The target is the lactose/cellobiose-specific IIB subunit of a Clostridium phosphotransferase system.

Target sequence: MKIVLVCLNGMSTGDLVNKMNKISIEKNLDLDITGVGYTDIVKEIDGASVILLGPQVKHYIRKVREMAEPKEIPVQIIDHITYGMRNADKVIDLALNIAKK

Starting antibody Fv, numbered sequentially along each chain: VH: QVQLQESGAELMKPGASVKLSCKTSGYDLRIAAMEWLKQRPGHGLEWVGEILALFKKIKYNEKFKGRATFTADTSSNMAYMQLSSLTTEDSAIYYCARETDDGFDDLEYWGQGTSVTVSS VL: DIVMTQSPSSLSVSAGEKVTLSCKSSQSFYEEDEEGYFLAWYQQKPGQAPKLLIYGDSTQASGVPDRFTGSGSGTDFTLTISSVQAEDLAVYYCQNAYERPTTFGAGTKLELK

Every structure and binding outcome here is computed, with no measurement behind it.

Problem: Would the antibody bind better or worse after heavy-chain F55L + D105P?

Solution: Far worse, by prediction. In the template, the best design so far, heavy-chain Phe55 nestles among target Tyr38, Ile41, Val42, Lys63, Val64 and Met67, while heavy-chain Asp105 forms a salt bridge with target Arg62. Leucine is smaller, and proline is uncharged and stiffens the loop. The mutant cannot be placed reliably, and either change could be responsible.

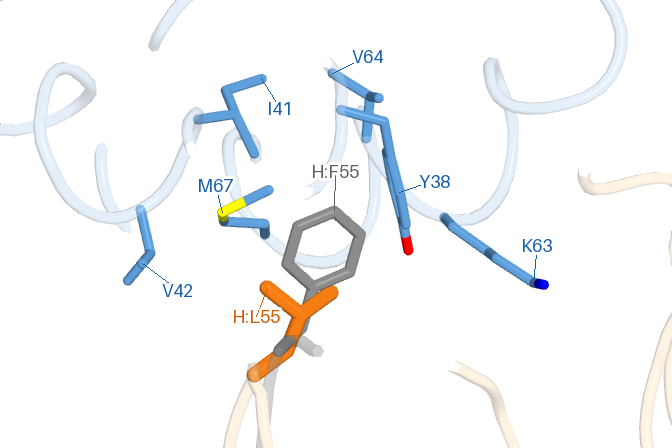
Heavy-chain F55L near target Tyr38, Val42 and Met67, with the old side chain gray, the new one orange and target residues blue. Only one of the repeated predictions is pictured each time, with dashes for its possible hydrogen bonds; the text goes by what most predictions agree on, which may be fewer bonds.

Problem: Does the heavy-chain L52M + F55K mutant show enhanced affinity over the template?

Solution: No, predicted affinity is greatly diminished. Heavy-chain Leu52 rests against target Lys63, beside Phe55 in CDR-H2. No dependable binding position emerges for the mutant. Putting a charged lysine into a largely hydrophobic pocket is a plausible cause, though the methionine may contribute.

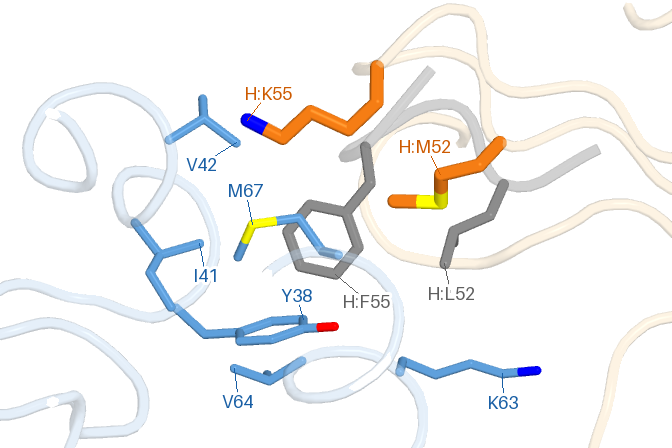
Heavy-chain F55K + L52M laid onto the template's pose, near target Tyr38, Lys63 and Met67.

Problem: Is heavy-chain I31N + light-chain Y98W tolerated without loss of affinity?

Solution: No, a large loss is predicted. Heavy-chain Ile31 only grazes target Tyr38, Thr39 and Tyr60, while light-chain Tyr98 makes a backbone hydrogen bond with target Arg62. The bulkier tryptophan might displace CDR-L3, but the mutant's placement is too uncertain to tell.

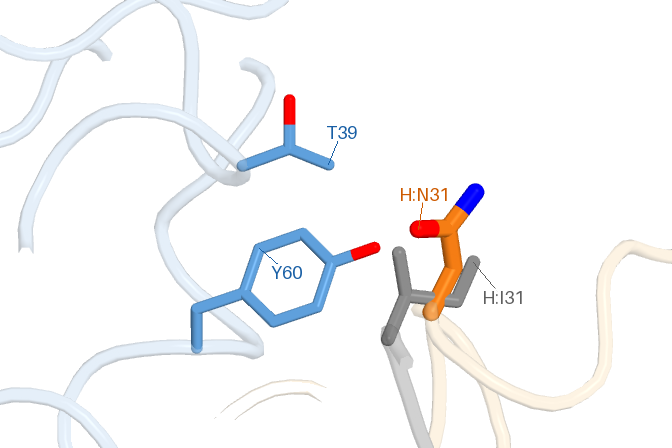
Heavy-chain I31N near target Thr39 and Tyr60.

Problem: Would binding be better or worse after heavy-chain K57L?

Solution: Better, according to the prediction. Heavy-chain Lys57 lies against target Glu66 without forming a salt bridge. Leucine keeps that contact and also reaches target Met67, suggesting that a nonpolar side chain suits this edge of the pocket. Elsewhere, heavy-chain Glu50 pairs with target Lys63, and heavy-chain Asp101 loosens from target His59. This mutant becomes the template.

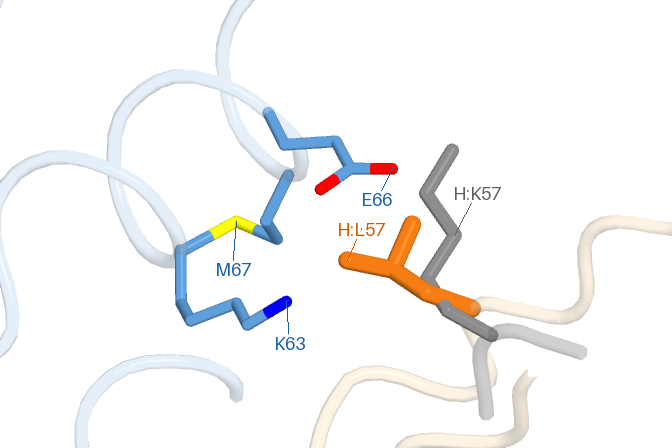
Heavy-chain K57L near target Lys63, Glu66 and Met67.

Problem: Does heavy-chain F55V + light-chain F38H enhance affinity over the new template?

Solution: No, computed affinity falls sharply, and the complex has no trustworthy arrangement. Valine is probably too short to fill the pocket occupied by heavy-chain Phe55. Histidine also puts a smaller, more polar ring where light-chain Phe38 leans on target Arg62, so the two effects cannot be separated.

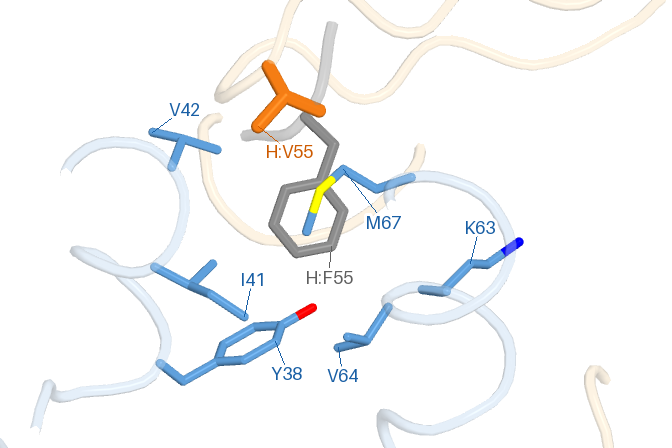
Heavy-chain F55V laid onto the template's pose, near target Tyr38, Ile41, Val42 and Met67.

Problem: Can the antibody take heavy-chain R30N + D101P without losing affinity?

Solution: Yes, predicted affinity is essentially unchanged. Heavy-chain Arg30 merely brushes target Thr39, and asparagine makes no lasting contact. Heavy-chain Pro101 skims target His59 and Tyr60 just as the aspartate does. Neither charge appears to do much here, and the template stays.

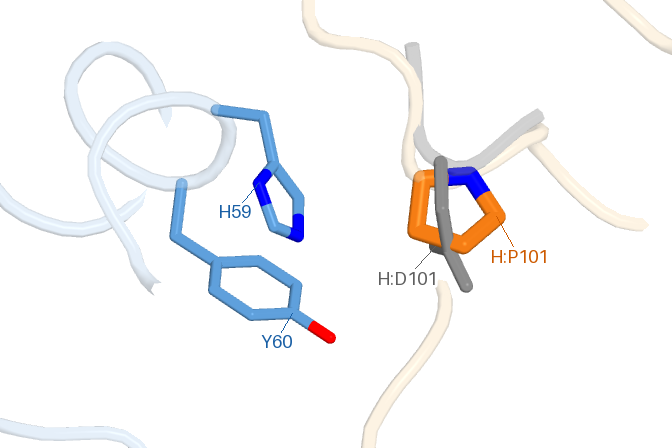
Heavy-chain D101P near target His59 and Tyr60.

Problem: Would heavy-chain L52I + D105G strengthen or weaken binding?

Solution: Neither, it is expected to be similar. Heavy-chain Ile52 meets target Lys63 as leucine does, but glycine gives up the salt bridge with target Arg62. Heavy-chain Glu50 and Leu57 and light-chain Phe38 each lose a contact too. Meanwhile heavy-chain Ile31 settles against target Tyr38, Thr39 and Tyr60, which may compensate. Neither change is kept.

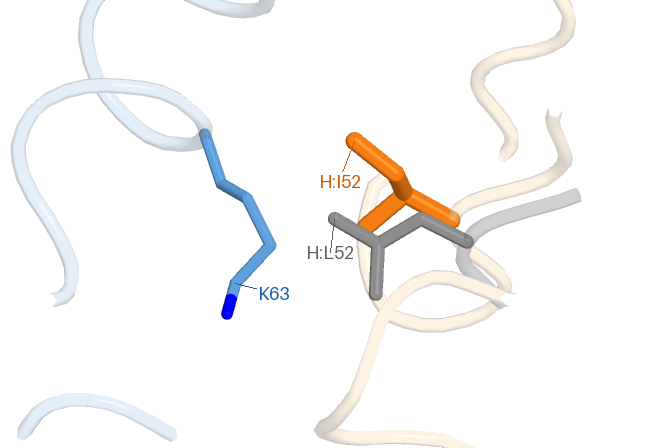
Heavy-chain L52I beside target Lys63.

Problem: Does the heavy-chain I31T + E99Q mutant have higher affinity than the template?

Solution: Yes, predicted affinity is enhanced. Heavy-chain Thr31 sits snugly against target Thr39, where isoleucine makes only glancing contact. In CDR-H3, Gln99 replaces the glutamate's salt bridge to target Lys63 with a hydrogen bond. That lysine also exchanges heavy-chain Glu50 for Asp105 as a partner, so it may not need several acids around it. Neither change can take sole credit, and both enter the template.

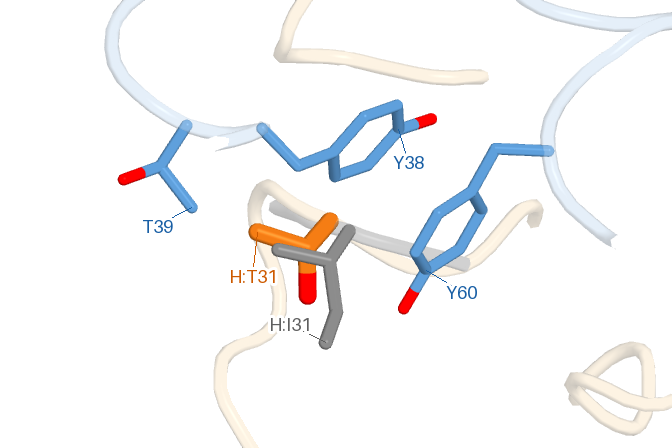
Heavy-chain I31T near target Tyr38, Thr39 and Tyr60.

Problem: Is affinity preserved after heavy-chain F55L + light-chain F38L?

Solution: No, the prediction is weaker binding. Heavy-chain Leu55 still reaches target Lys63 and Met67 but loses Tyr38, Ile41, Val42 and Val64. Light-chain Leu38 hardly meets target Arg62, which the phenylalanine lies against. Heavy-chain Arg30 gains a hydrogen bond to the backbone of target Thr39, and light-chain Arg100 a salt bridge with target Glu66, but these apparently cannot replace the lost packing.

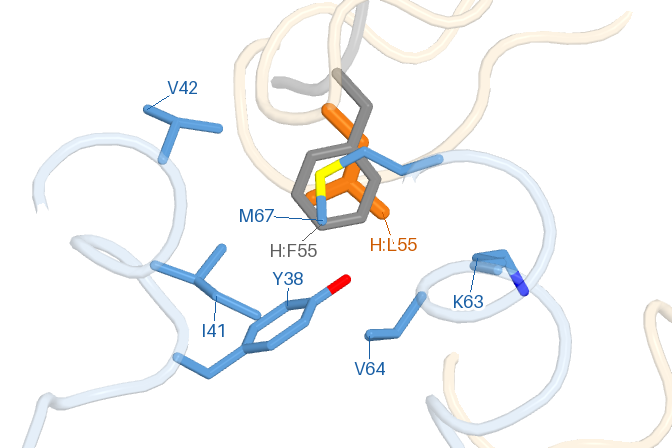
Heavy-chain F55L near target Tyr38, Ile41, Val42, Lys63, Val64 and Met67.

Problem: Would the antibody bind better or worse after light-chain D33E?

Solution: Neither, modelled binding is about the same. Light-chain Asp33, in CDR-L1, forms a salt bridge with target Arg65, and glutamate does likewise. The long, flexible arginine can presumably accommodate either acid. The template keeps aspartate.

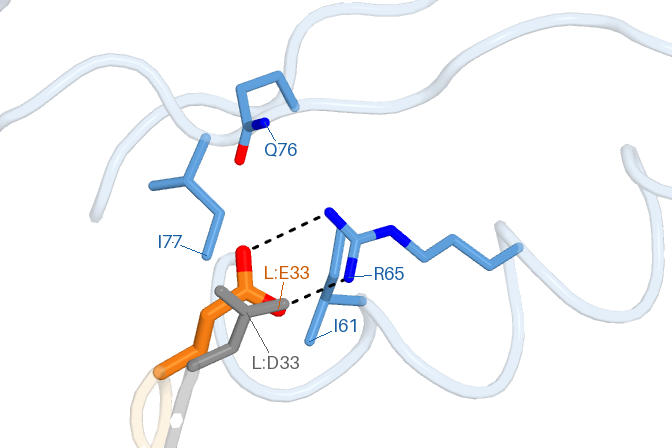
Light-chain D33E near target Ile61 and Arg65.

Problem: Does heavy-chain F104R + light-chain F38L raise affinity above the template's?

Solution: No, predicted affinity is comparable. Heavy-chain Phe104 has no consistent contact, whereas arginine reaches target His59. Light-chain Leu38 holds onto target Arg62 this time. CDR-H3 gains backbone hydrogen bonds with target Tyr60 and Lys63, and light-chain Glu31 pairs with target Arg62, yet no net benefit follows. The template stands, but leucine looks acceptable at light-chain position 38.

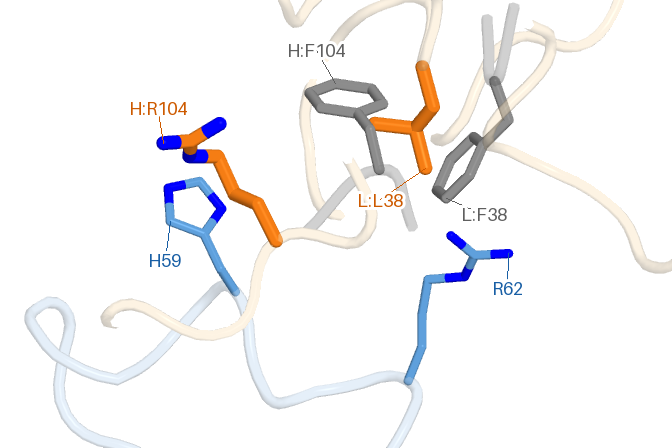
Light-chain F38L + heavy-chain F104R near target His59 and Arg62.

Problem: Is light-chain R100K tolerated without loss of affinity?

Solution: No, affinity is predicted to drop. Light-chain Arg100 sits near two like charges, target Arg62 and Lys63, and lysine remains near only Lys63. However, heavy-chain Gln99 and Asp105 both lose their bonds to target Lys63, and heavy-chain Asp101 leaves target Tyr60. Heavy-chain Glu50 and Gly103 gain bonds, apparently not enough. The cost may lie in this rearrangement, since the local charges alone do not explain it.

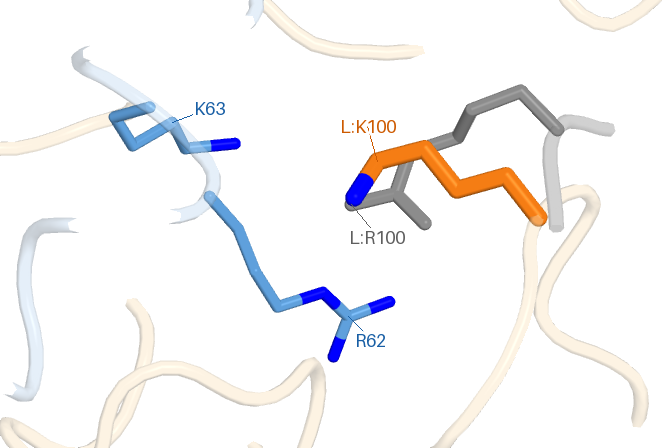
Light-chain R100K near target Arg62 and Lys63.

Problem: Would binding improve or suffer after heavy-chain T31N + light-chain D33L?

Solution: Neither, it should be similar by prediction. Heavy-chain Asn31 retains the contact with target Thr39. Light-chain Leu33 trades the salt bridge with target Arg65 for a hydrophobic contact with target Ile61, perhaps an even exchange. Neither is adopted. The tolerated asparagine casts suspicion on Y98W in the earlier I31N + Y98W mutant, although that template was different.

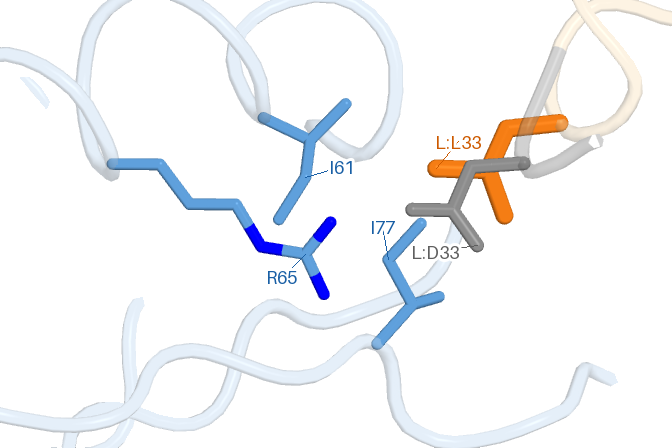
Light-chain D33L near target Ile61 and Arg65.

Problem: Does the heavy-chain F55L + F104R mutant show enhanced affinity?

Solution: No, computed affinity is diminished. Heavy-chain Leu55 again contacts only target Lys63 and Met67, and heavy-chain Arg104, like the phenylalanine, finds no stable partner. Heavy-chain Asp101 and light-chain Tyr98 also lose their holds on target Tyr60 and Arg62, respectively. Since F104R and light-chain F38L are tolerated together, while each fares worse with F55L, the underfilled pocket is the likely cause.

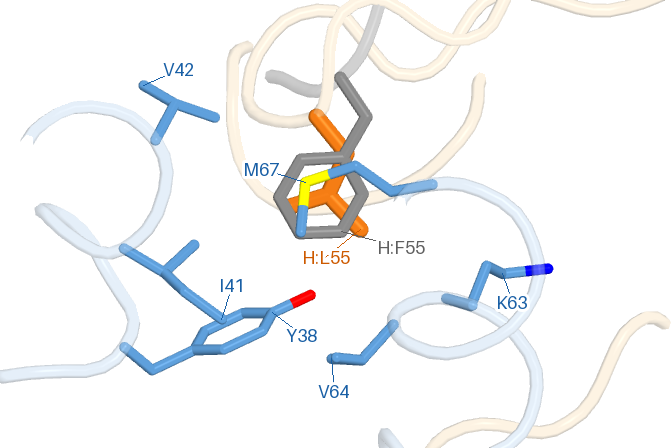
Heavy-chain F55L near target Tyr38, Val42, Lys63 and Met67.

Problem: Does affinity hold up after heavy-chain L54F + light-chain F38D?

Solution: No, the predicted loss is severe, and no credible binding mode remains. Heavy-chain Leu54 fits against target Tyr38 and Thr39, where a larger ring may be crowded. Aspartate at light-chain position 38 could attract target Arg62, but removes the nonpolar surface against it. Either change could be the cause.

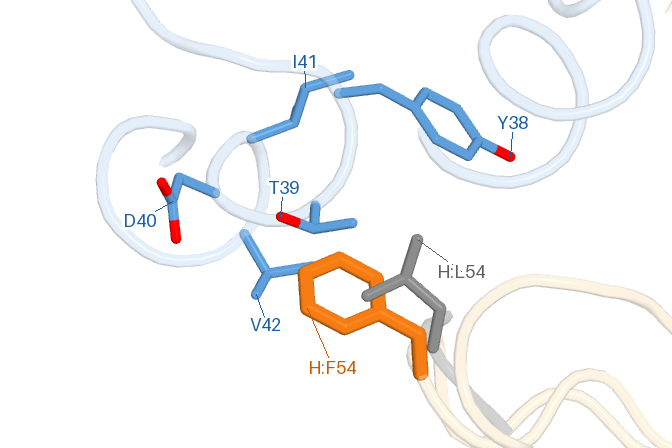
Heavy-chain L54F laid onto the template's pose, near target Tyr38 and Thr39.

Problem: Would the antibody bind better or worse after heavy-chain R30T?

Solution: Neither, predicted binding is similar. Threonine loses the faint contact between heavy-chain Arg30 and target Thr39. As with asparagine earlier, little follows, suggesting that this position is peripheral. The template is retained.

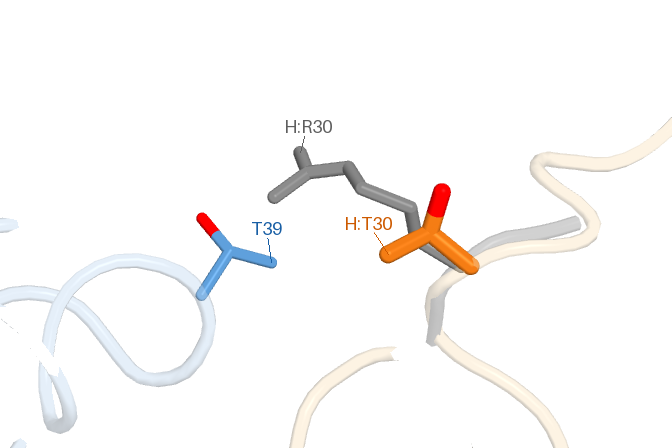
Heavy-chain R30T near target Thr39.

The best design overall carries heavy-chain I31T + K57L + E99Q and is predicted to bind far better than the starting antibody, with a confidently modelled interface.

Final sequence: VH: QVQLQESGAELMKPGASVKLSCKTSGYDLRTAAMEWLKQRPGHGLEWVGEILALFKLIKYNEKFKGRATFTADTSSNMAYMQLSSLTTEDSAIYYCARQTDDGFDDLEYWGQGTSVTVSS VL: DIVMTQSPSSLSVSAGEKVTLSCKSSQSFYEEDEEGYFLAWYQQKPGQAPKLLIYGDSTQASGVPDRFTGSGSGTDFTLTISSVQAEDLAVYYCQNAYERPTTFGAGTKLELK

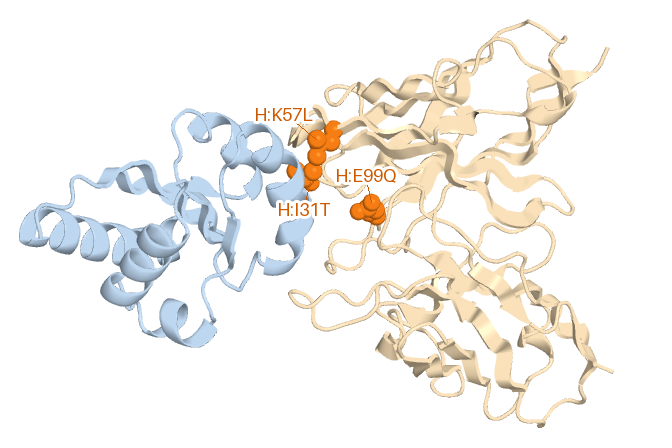
The final complex, with the target pale blue, the antibody pale orange and side chains that differ from the start as orange spheres.

On this helical face of the target, the predictions favor phenylalanine at heavy-chain position 55, filling the pocket of target Tyr38, Ile41, Val42, Lys63, Val64 and Met67. Every mutant with a smaller or charged residue there fares worse, though each carries a second change. Around it, they favor aliphatic side chains at heavy-chain positions 52, 54 and 57, with Leu57 the one gain shown in isolation.

The favored polar arrangement has heavy-chain Thr31 against target Thr39, neutral heavy-chain Gln99 bonding to target Lys63, heavy-chain Asp105 bridging target Arg62 and Lys63, and heavy-chain Lys59 pairing with target Glu66. In the light chain, the predictions support keeping Tyr98, Arg100 and a hydrophobic residue at position 38, all near target Arg62.

Heavy-chain positions 30, 101 and 104 and light-chain position 33 appear permissive. The predictions argue against shrinking or charging the central phenylalanine and against lysine at light-chain position 100. Less certainly, they disfavor extra bulk at heavy-chain position 54 or light-chain position 98, and polar residues at light-chain position 38.